User: What is the target, and where does the binder sit on it?

Expert: It is a bacterial NUDIX domain-containing protein, possibly a single domain of a longer chain. The site combines a strand, neighbouring loops and short helical stretches.

User: The binder is a nanobody of 122 residues, numbered sequentially rather than by an antibody scheme.

Target: MSGKSAANSAADTSWESDGPRTHRVAVGAYIFREGRVLLVKRMNPPYTFAPPGGRLNVGEDPETGLRREVREETGLEIELLGLAHYWYGSMDGAKPELLCMNFLAESAEEDVRLSDEHSASVWASRADIESGTIQTLDEKGYGYRPEDILLAFDLYLQRQGVAR

Starting nanobody: EVQLQASGGGFVQPGGSLRLSCAASGSPISRYSVGWFRQAPGKEREFVSAIYSYGGGKSYYADSVKGRFTISRDNSKNTVYLQMNSLRAEDTATYYCAPIGWGPGGGYYKYWGQGTQVTVSS

Here is the predicted structure of the unmutated complex.
Amino acid sequence: MSGKSAANSAADTSWESDGPRTHRVAVGAYIFREGRVLLVKRMNPPYTFAPPGGRLNVGEDPETGLRREVREETGLEIELLGLAHYWYGSMDGAKPELLCMNFLAESAEEDVRLSDEHSASVWASRADIESGTIQTLDEKGYGYRPEDILLAFDLYLQRQGVAR
Amino acid sequence: EVQLQASGGGFVQPGGSLRLSCAASGSPISRYSVGWFRQAPGKEREFVSAIYSYGGGKSYYADSVKGRFTISRDNSKNTVYLQMNSLRAEDTATYYCAPIGWGPGGGYYKYWGQGTQVTVSS
């Protein structure tokens, strides 16, 4: 082990490395309460409304990281209901791409306490998303697709059994 | 999933007009925000115009094309159009259309499909 691994296996042993040699990962939550979803306005590009969330720390599992990010950004405690969808992309075209996993969630609490990373919040209805009243894409096309937010509404209702 | 195909390019004199089409299959175009992009030889791909899927179909334009180009959507034909008027030599490029926003295949589209060539020359 000692002699052969030292000379030529640094790249071959990436699974043993502590360094960030893989993709950046983020998590986000579609937090539902009383038929509405929480969206927060970003203070960094893209300057659009998005589900609360952020990047995972090294060694942090998605559920732990998501609860931490939501608490930090909104003050809310959430119940996680499962994965909604994912996306892969750059925040603004200049930053490296990341994988973002978006989860369905619920909150019993309505009062949001925003961190400095966000300038506003809204509990959006399905109609608010359909109307385009809430901007989720910027002028260059970065941000959350309205169709994915509407999908999250559909998935949430299916778990509640309302559509069946 | 939606598949988008750009067409309608051609050879045109300066000051002329062309209309490009972005035809959708596999899903209704009305469900997607769509962007037009262009790339000239030796240059980076650049944004041209976009139309939102919702919000009454709000439209956006690069400064270089404002007042000359008009983006529109015809849901009955499942197609987004780019009307290009007052064409100039610098508009010469391959034009692409694509859905915009963050998706599973990339936040930017890493596969653009076939474009349609627009050549403006005297």

How do they meet?

Expert: All structures and binding effects here come from calculation, not experiment. The nanobody's CDR2 lies against the target around E130, L137 and P146, while CDR3 reaches the Y86–G89 strand and the loop around G141–R145. Each candidate is compared with the parent sequence, the best design so far, which stays in place unless a candidate outranks it.

User: What do Y52→F and Y54→F do together in CDR2?

Expert: They are predicted to impair binding. Binder Y52 hydrogen-bonds to the backbone of target L137, and Y54 rests against target E130, P146 and L150. With both hydroxyls gone, the candidate has no reliable pose. Losing the bond to L137 may matter, but the substitutions cannot be separated.

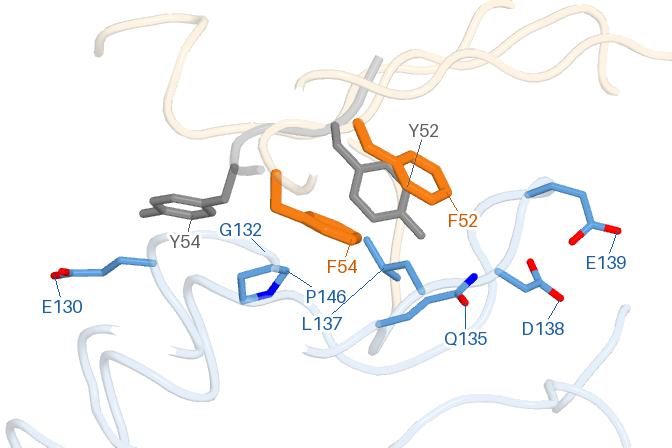
Y52→F and Y54→F near target E130, L137 and P146, with old side chains gray, new ones orange and target residues blue. Dashes in these pictures mark polar contacts in a single prediction; some don't hold up in repeat predictions, and the text doesn't count them.

User: And S53→N with I100→L?

Expert: This candidate ranks worse. In the parent sequence, S53 in CDR2 grazes target E147, and I100 in CDR3 leans on target G141. Leucine stays hydrophobic but branches differently; with the placement now uncertain, neither substitution can be singled out.

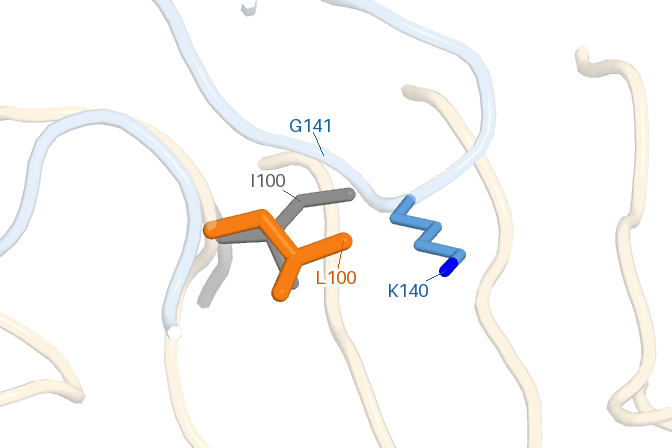
I100→L beside target K140 and G141.

User: What about G56→A with I100→S?

Expert: The pair is predicted to be deleterious. G56 in CDR2 has no lasting target contact, whereas serine at 100 offers less nonpolar surface to target G141. That is a plausible cost, though no trustworthy pose supports it.

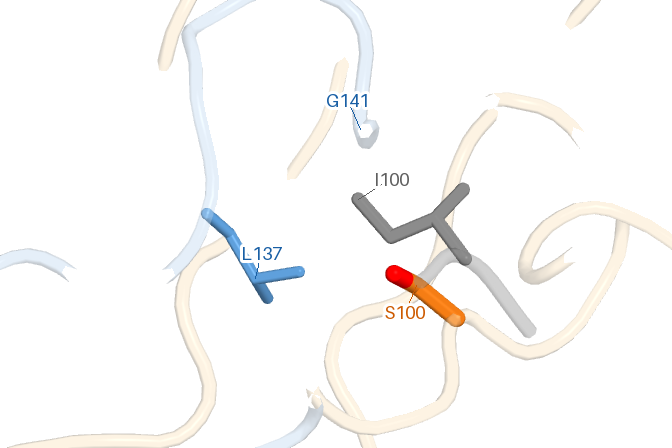
I100→S near target L137 and G141, laid onto the parent's pose.

User: How do Y54→L and G55→T fare?

Expert: Predicted affinity decreases, and the binding mode becomes unclear. Leucine replaces the ring lying against target E130, P146 and L150. Threonine replaces a glycine whose backbone bonds to that of target S131, and its branching could restrict the loop.

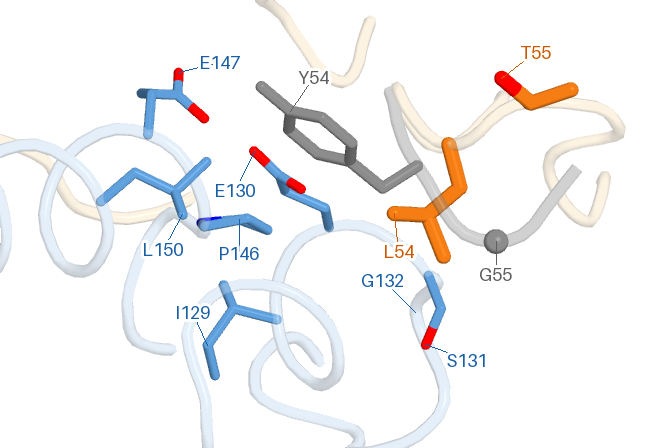
Y54→L and G55→T near target E130, S131 and P146, laid onto the parent's pose.

User: What happens with W102→G alone?

Expert: It is a poorer predicted binder. This CDR3 tryptophan nestles among target P46, W87, M91 and Y142–Y144, and hydrogen-bonds to the backbone of target S90. Glycine removes the entire ring and no convincing pose remains, suggesting that W102 is an anchor.

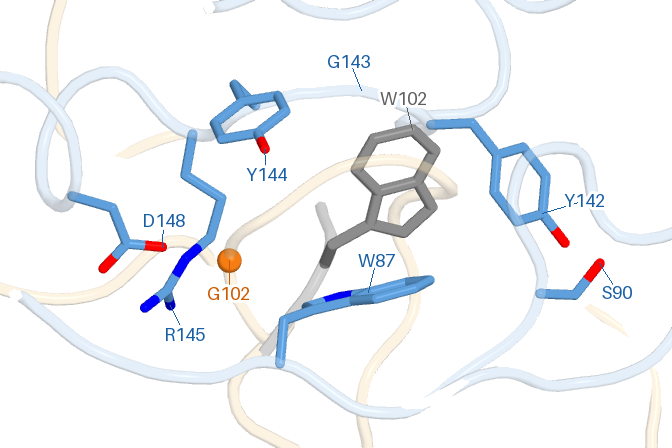
W102→G amid target W87, S90 and Y142–R145.

User: And S33→G in CDR1?

Expert: It is predicted to be neutral. Serine only brushes target L137, while the glycine backbone bonds to target E147 in a shifted pose. CDR2 gains contacts, but binder I100 and G101 lose their hold on target G141, so gains and losses may cancel. The parent sequence stays.

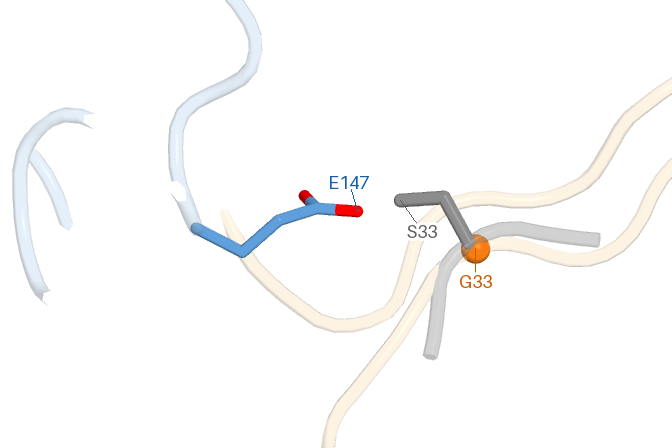
S33→G beside target E147, with the old binder laid onto the new pose.

User: What of S53→R with I100→V?

Expert: The candidate ranks worse. Arginine might seem to suit nearby target E147, but it is much bulkier than serine, and valine shortens the side chain meeting target G141. The complex is too uncertain to show which matters.

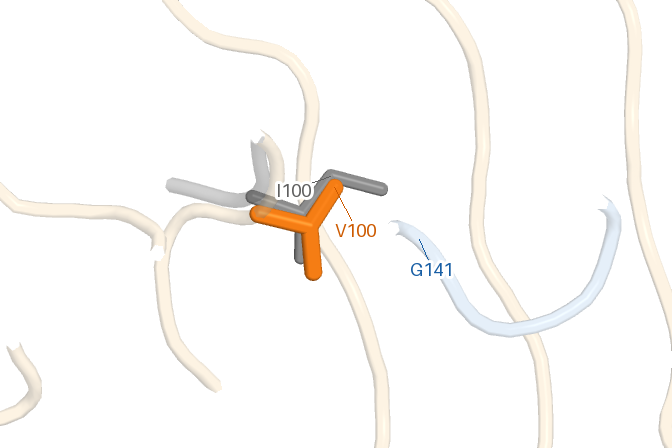
I100→V beside target G141.

User: How about Y32→N with Y52→H?

Expert: These are predicted to improve binding, and both enter the parent sequence. Position 32 in CDR1 just skims target E147 either way. H52 still lies against target L137, but its hydrogen bond moves from that residue's backbone to that of target D138. Binder Y54 also gains contact with target E147. A ring with a polar group may suit position 52, though the credit belongs to the pair.

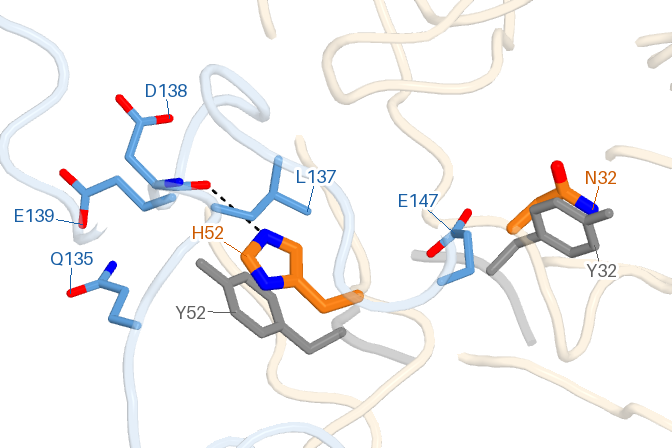
Y52→H and Y32→N with target L137, D138 and E147.

User: What do G55→S and W102→D do?

Expert: Predicted affinity falls sharply, and no dependable pose emerges. G55 now only lightly touches target E130–G132, whereas W102 still fills its pocket. Aspartate puts a small, charged group beside target W87 and M91, which is probably costly, although serine may contribute.

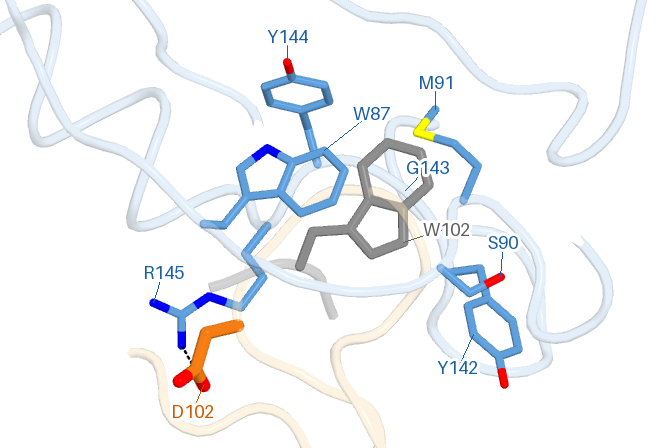
W102→D amid target W87, M91 and Y142–R145.

User: And Y109→V in CDR3?

Expert: This ranks far worse. The tyrosine lies against target G89, where the lack of a side chain can let a flat ring approach the backbone. Valine leaves the pose unresolved, and that modest contact does not fully explain so large a drop.

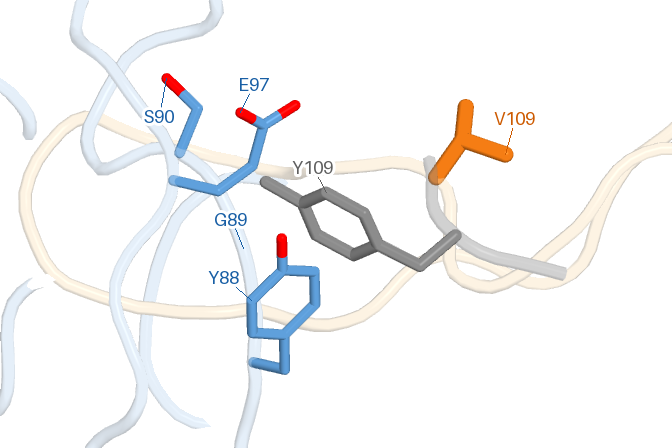
Y109→V near target Y88, G89 and S90, laid onto the parent's pose.

User: What about G103→R with Y108→W, both in CDR3?

Expert: They are predicted to be beneficial, and both are carried forward. G103 makes only glancing contacts, whereas R103 forms a backbone hydrogen bond with target Y88 and lies along target R145. Arginines can stack despite their like charges. W108 keeps the contact with target Y142 but gives up the tyrosine's bond to the backbone of target K140, and binder W102 loses contact with target Y142. Either substitution could supply the gain.

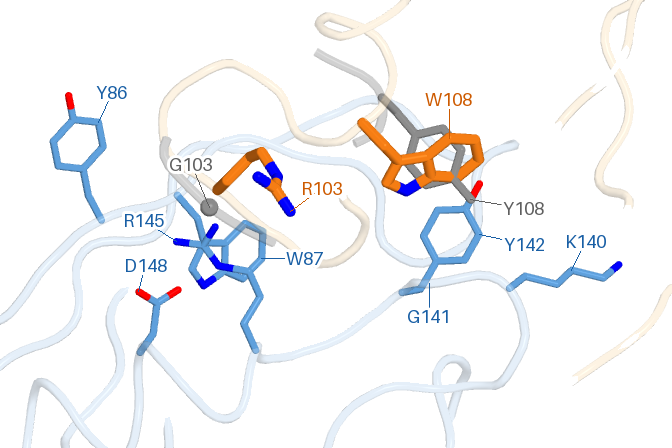
G103→R and Y108→W with target K140, Y142 and R145.

User: What does Y54→N do by itself?

Expert: It ranks far better and joins the parent sequence. Asparagine keeps the contacts with target E130 and P146, gives up L150, and adds a hydrogen bond to the backbone of target I129. A short polar side chain apparently suits this spot. Phenylalanine and leucine, each tried in a pair, cannot make that bond.

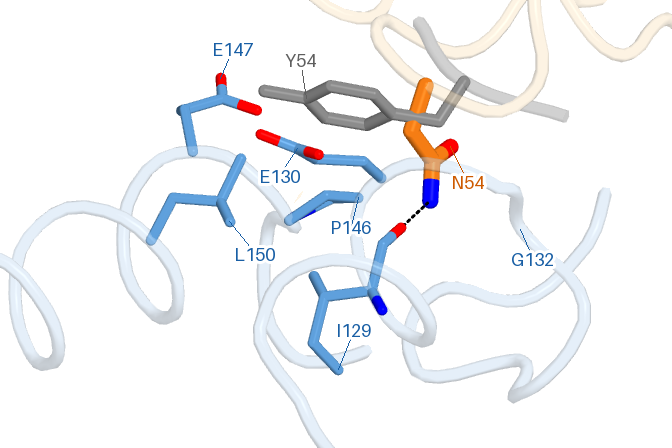
Y54→N near target I129, E130 and P146.

User: And G106→S with W108→F?

Expert: The result is a much poorer predicted binder. G106 has no stable target contact, and W108 covers target G141 and Y142. Their replacements merely graze target Y88, while binder Y109 loses target G93 and Y142. This part of CDR3 seems to rearrange, whether from the smaller ring or the lost glycine.

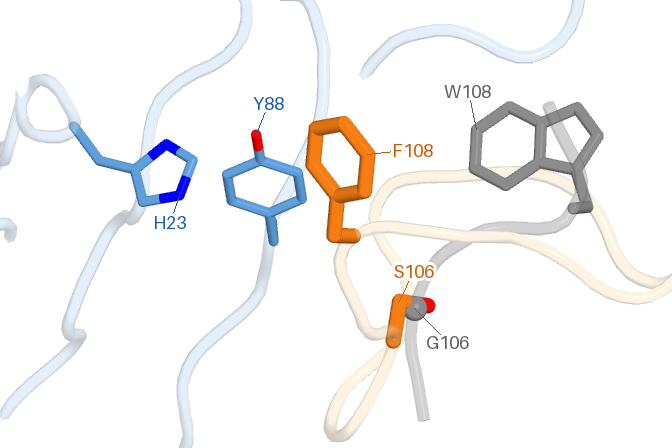
W108→F and G106→S near target H23 and Y88, with the old binder laid onto the new pose.

User: How do I100→L and W102→I compare?

Expert: They are predicted to impair binding severely. L100 keeps target G141 but loses L137. I102 still meets target W87, M91 and G143, but loses P46, Y144 and the bond to the S90 backbone. Binder F47 and Y109 also shed contacts. Hydrophobicity alone seems insufficient at 102, though leucine may share the blame.

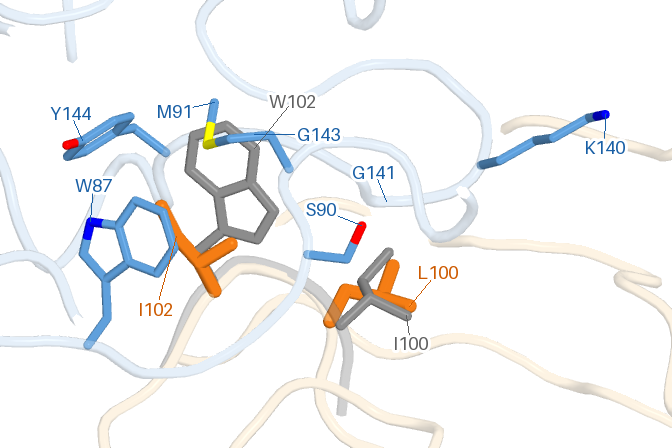
W102→I and I100→L with target W87, S90, M91 and G141.

User: What does Y109→V do in the current parent sequence?

Expert: Predicted affinity decreases. Y109 now spans target G89, S90, G93, E97 and Y142, and hydrogen-bonds to the S90 backbone. Valine keeps no steady contact, and binder K110 loses its salt bridge to target E97. A new backbone bond from binder G107 to target Y88 apparently cannot compensate.

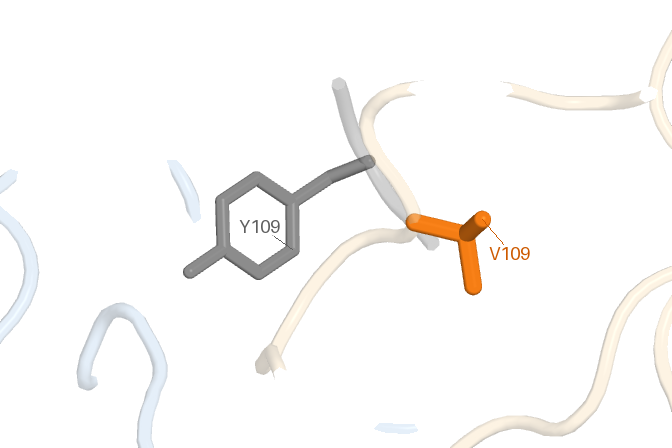
Y109→V with the old binder laid onto the new pose and no target residue near enough to draw.

User: What about R31→K with P104→I?

Expert: This candidate ranks worse. Position 31 in CDR1 still skims target E147, and position 104 in CDR3 still rests on target Y86, so the contacts do not explain it. Proline may help hold the loop's shape.

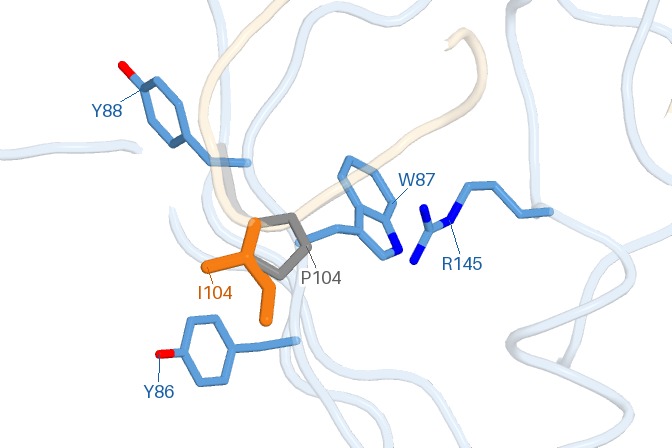
P104→I near target Y86, W87 and R145.

User: And S33→D with G101→D?

Expert: They are predicted to be strongly deleterious, with no credible pose. S33 sits close to target E147, which could repel aspartate. G101 in CDR3 bonds backbone to backbone with target G141, an approach that may leave little room for a side chain.

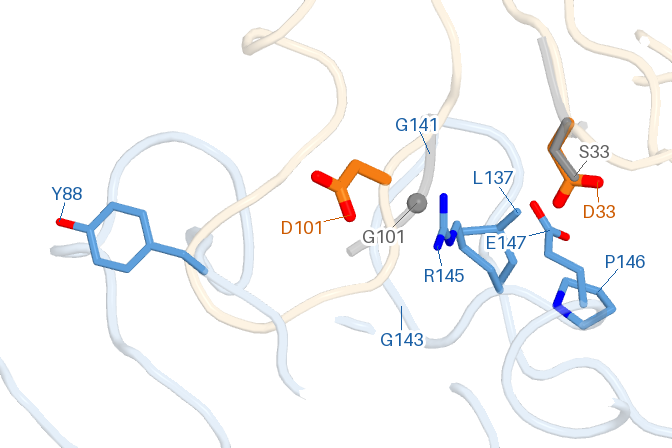
G101→D and S33→D near target G141, R145 and E147, laid onto the parent's pose.

User: How do S33→L and K110→Y fare?

Expert: Predicted affinity drops steeply, and the placement becomes unreliable. Leucine may crowd target L137, P146 and E147, which serine only brushes. Tyrosine at 110 in CDR3 cannot form the lysine's salt bridge with target E97. Either could be responsible.

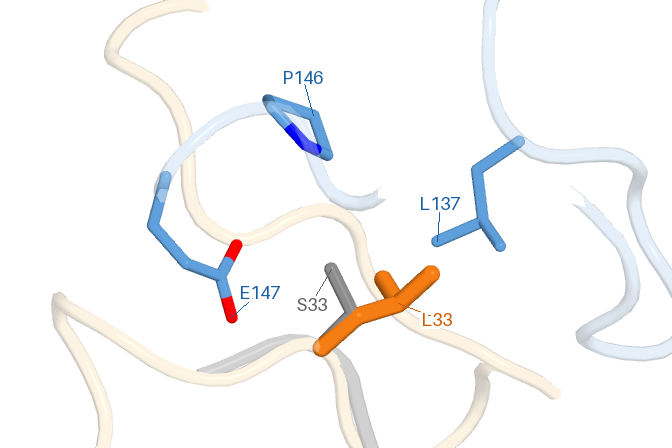
S33→L near target L137, P146 and E147, laid onto the parent's pose.

User: Which design comes out best overall?

Expert: The one carrying Y32→N, Y52→H, Y54→N, G103→R and Y108→W. It ranks far better than the start, and its interface is predicted with confidence.

Final nanobody: EVQLQASGGGFVQPGGSLRLSCAASGSPISRNSVGWFRQAPGKEREFVSAIHSNGGGKSYYADSVKGRFTISRDNSKNTVYLQMNSLRAEDTATYYCAPIGWRPGGGWYKYWGQGTQVTVSS

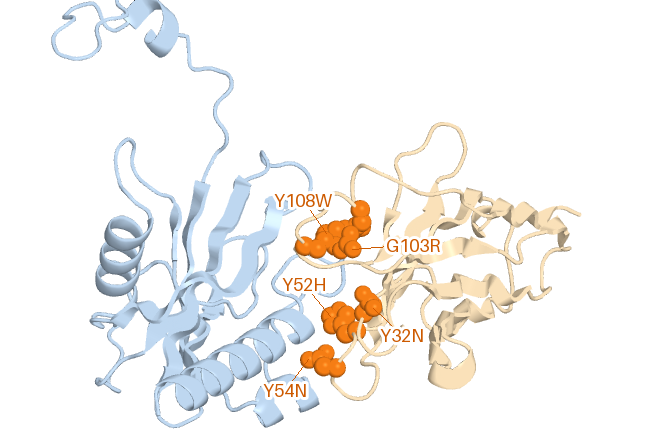
The final complex, with the target pale blue, the binder pale orange and side chains that differ from the start as orange spheres.

User: So what does this target want from a binder?

Expert: The predictions favor large aromatic side chains in CDR3 and hydrogen bonds to the target's exposed backbone. Single substitutions give the clearest evidence: binder W102 belongs in the pocket by target W87 and M91, Y109 against target G89 and S90, and N54 in CDR2 within reach of the target I129 backbone.

Paired substitutions suggest, less firmly, a polar ring such as H52 by target L137 and D138, R103 along target R145, W108 on target Y142, and a positive K110 facing target E97. They also favor keeping binder I100 and G101 against target G141, and P104 on target Y86.

The predictions argue against shrinking binder 102 or 109. More tentatively, they disfavor bulk or negative charge at binder 33, and replacing the binder's glycines at 55 and 101, where the backbones of the two proteins meet.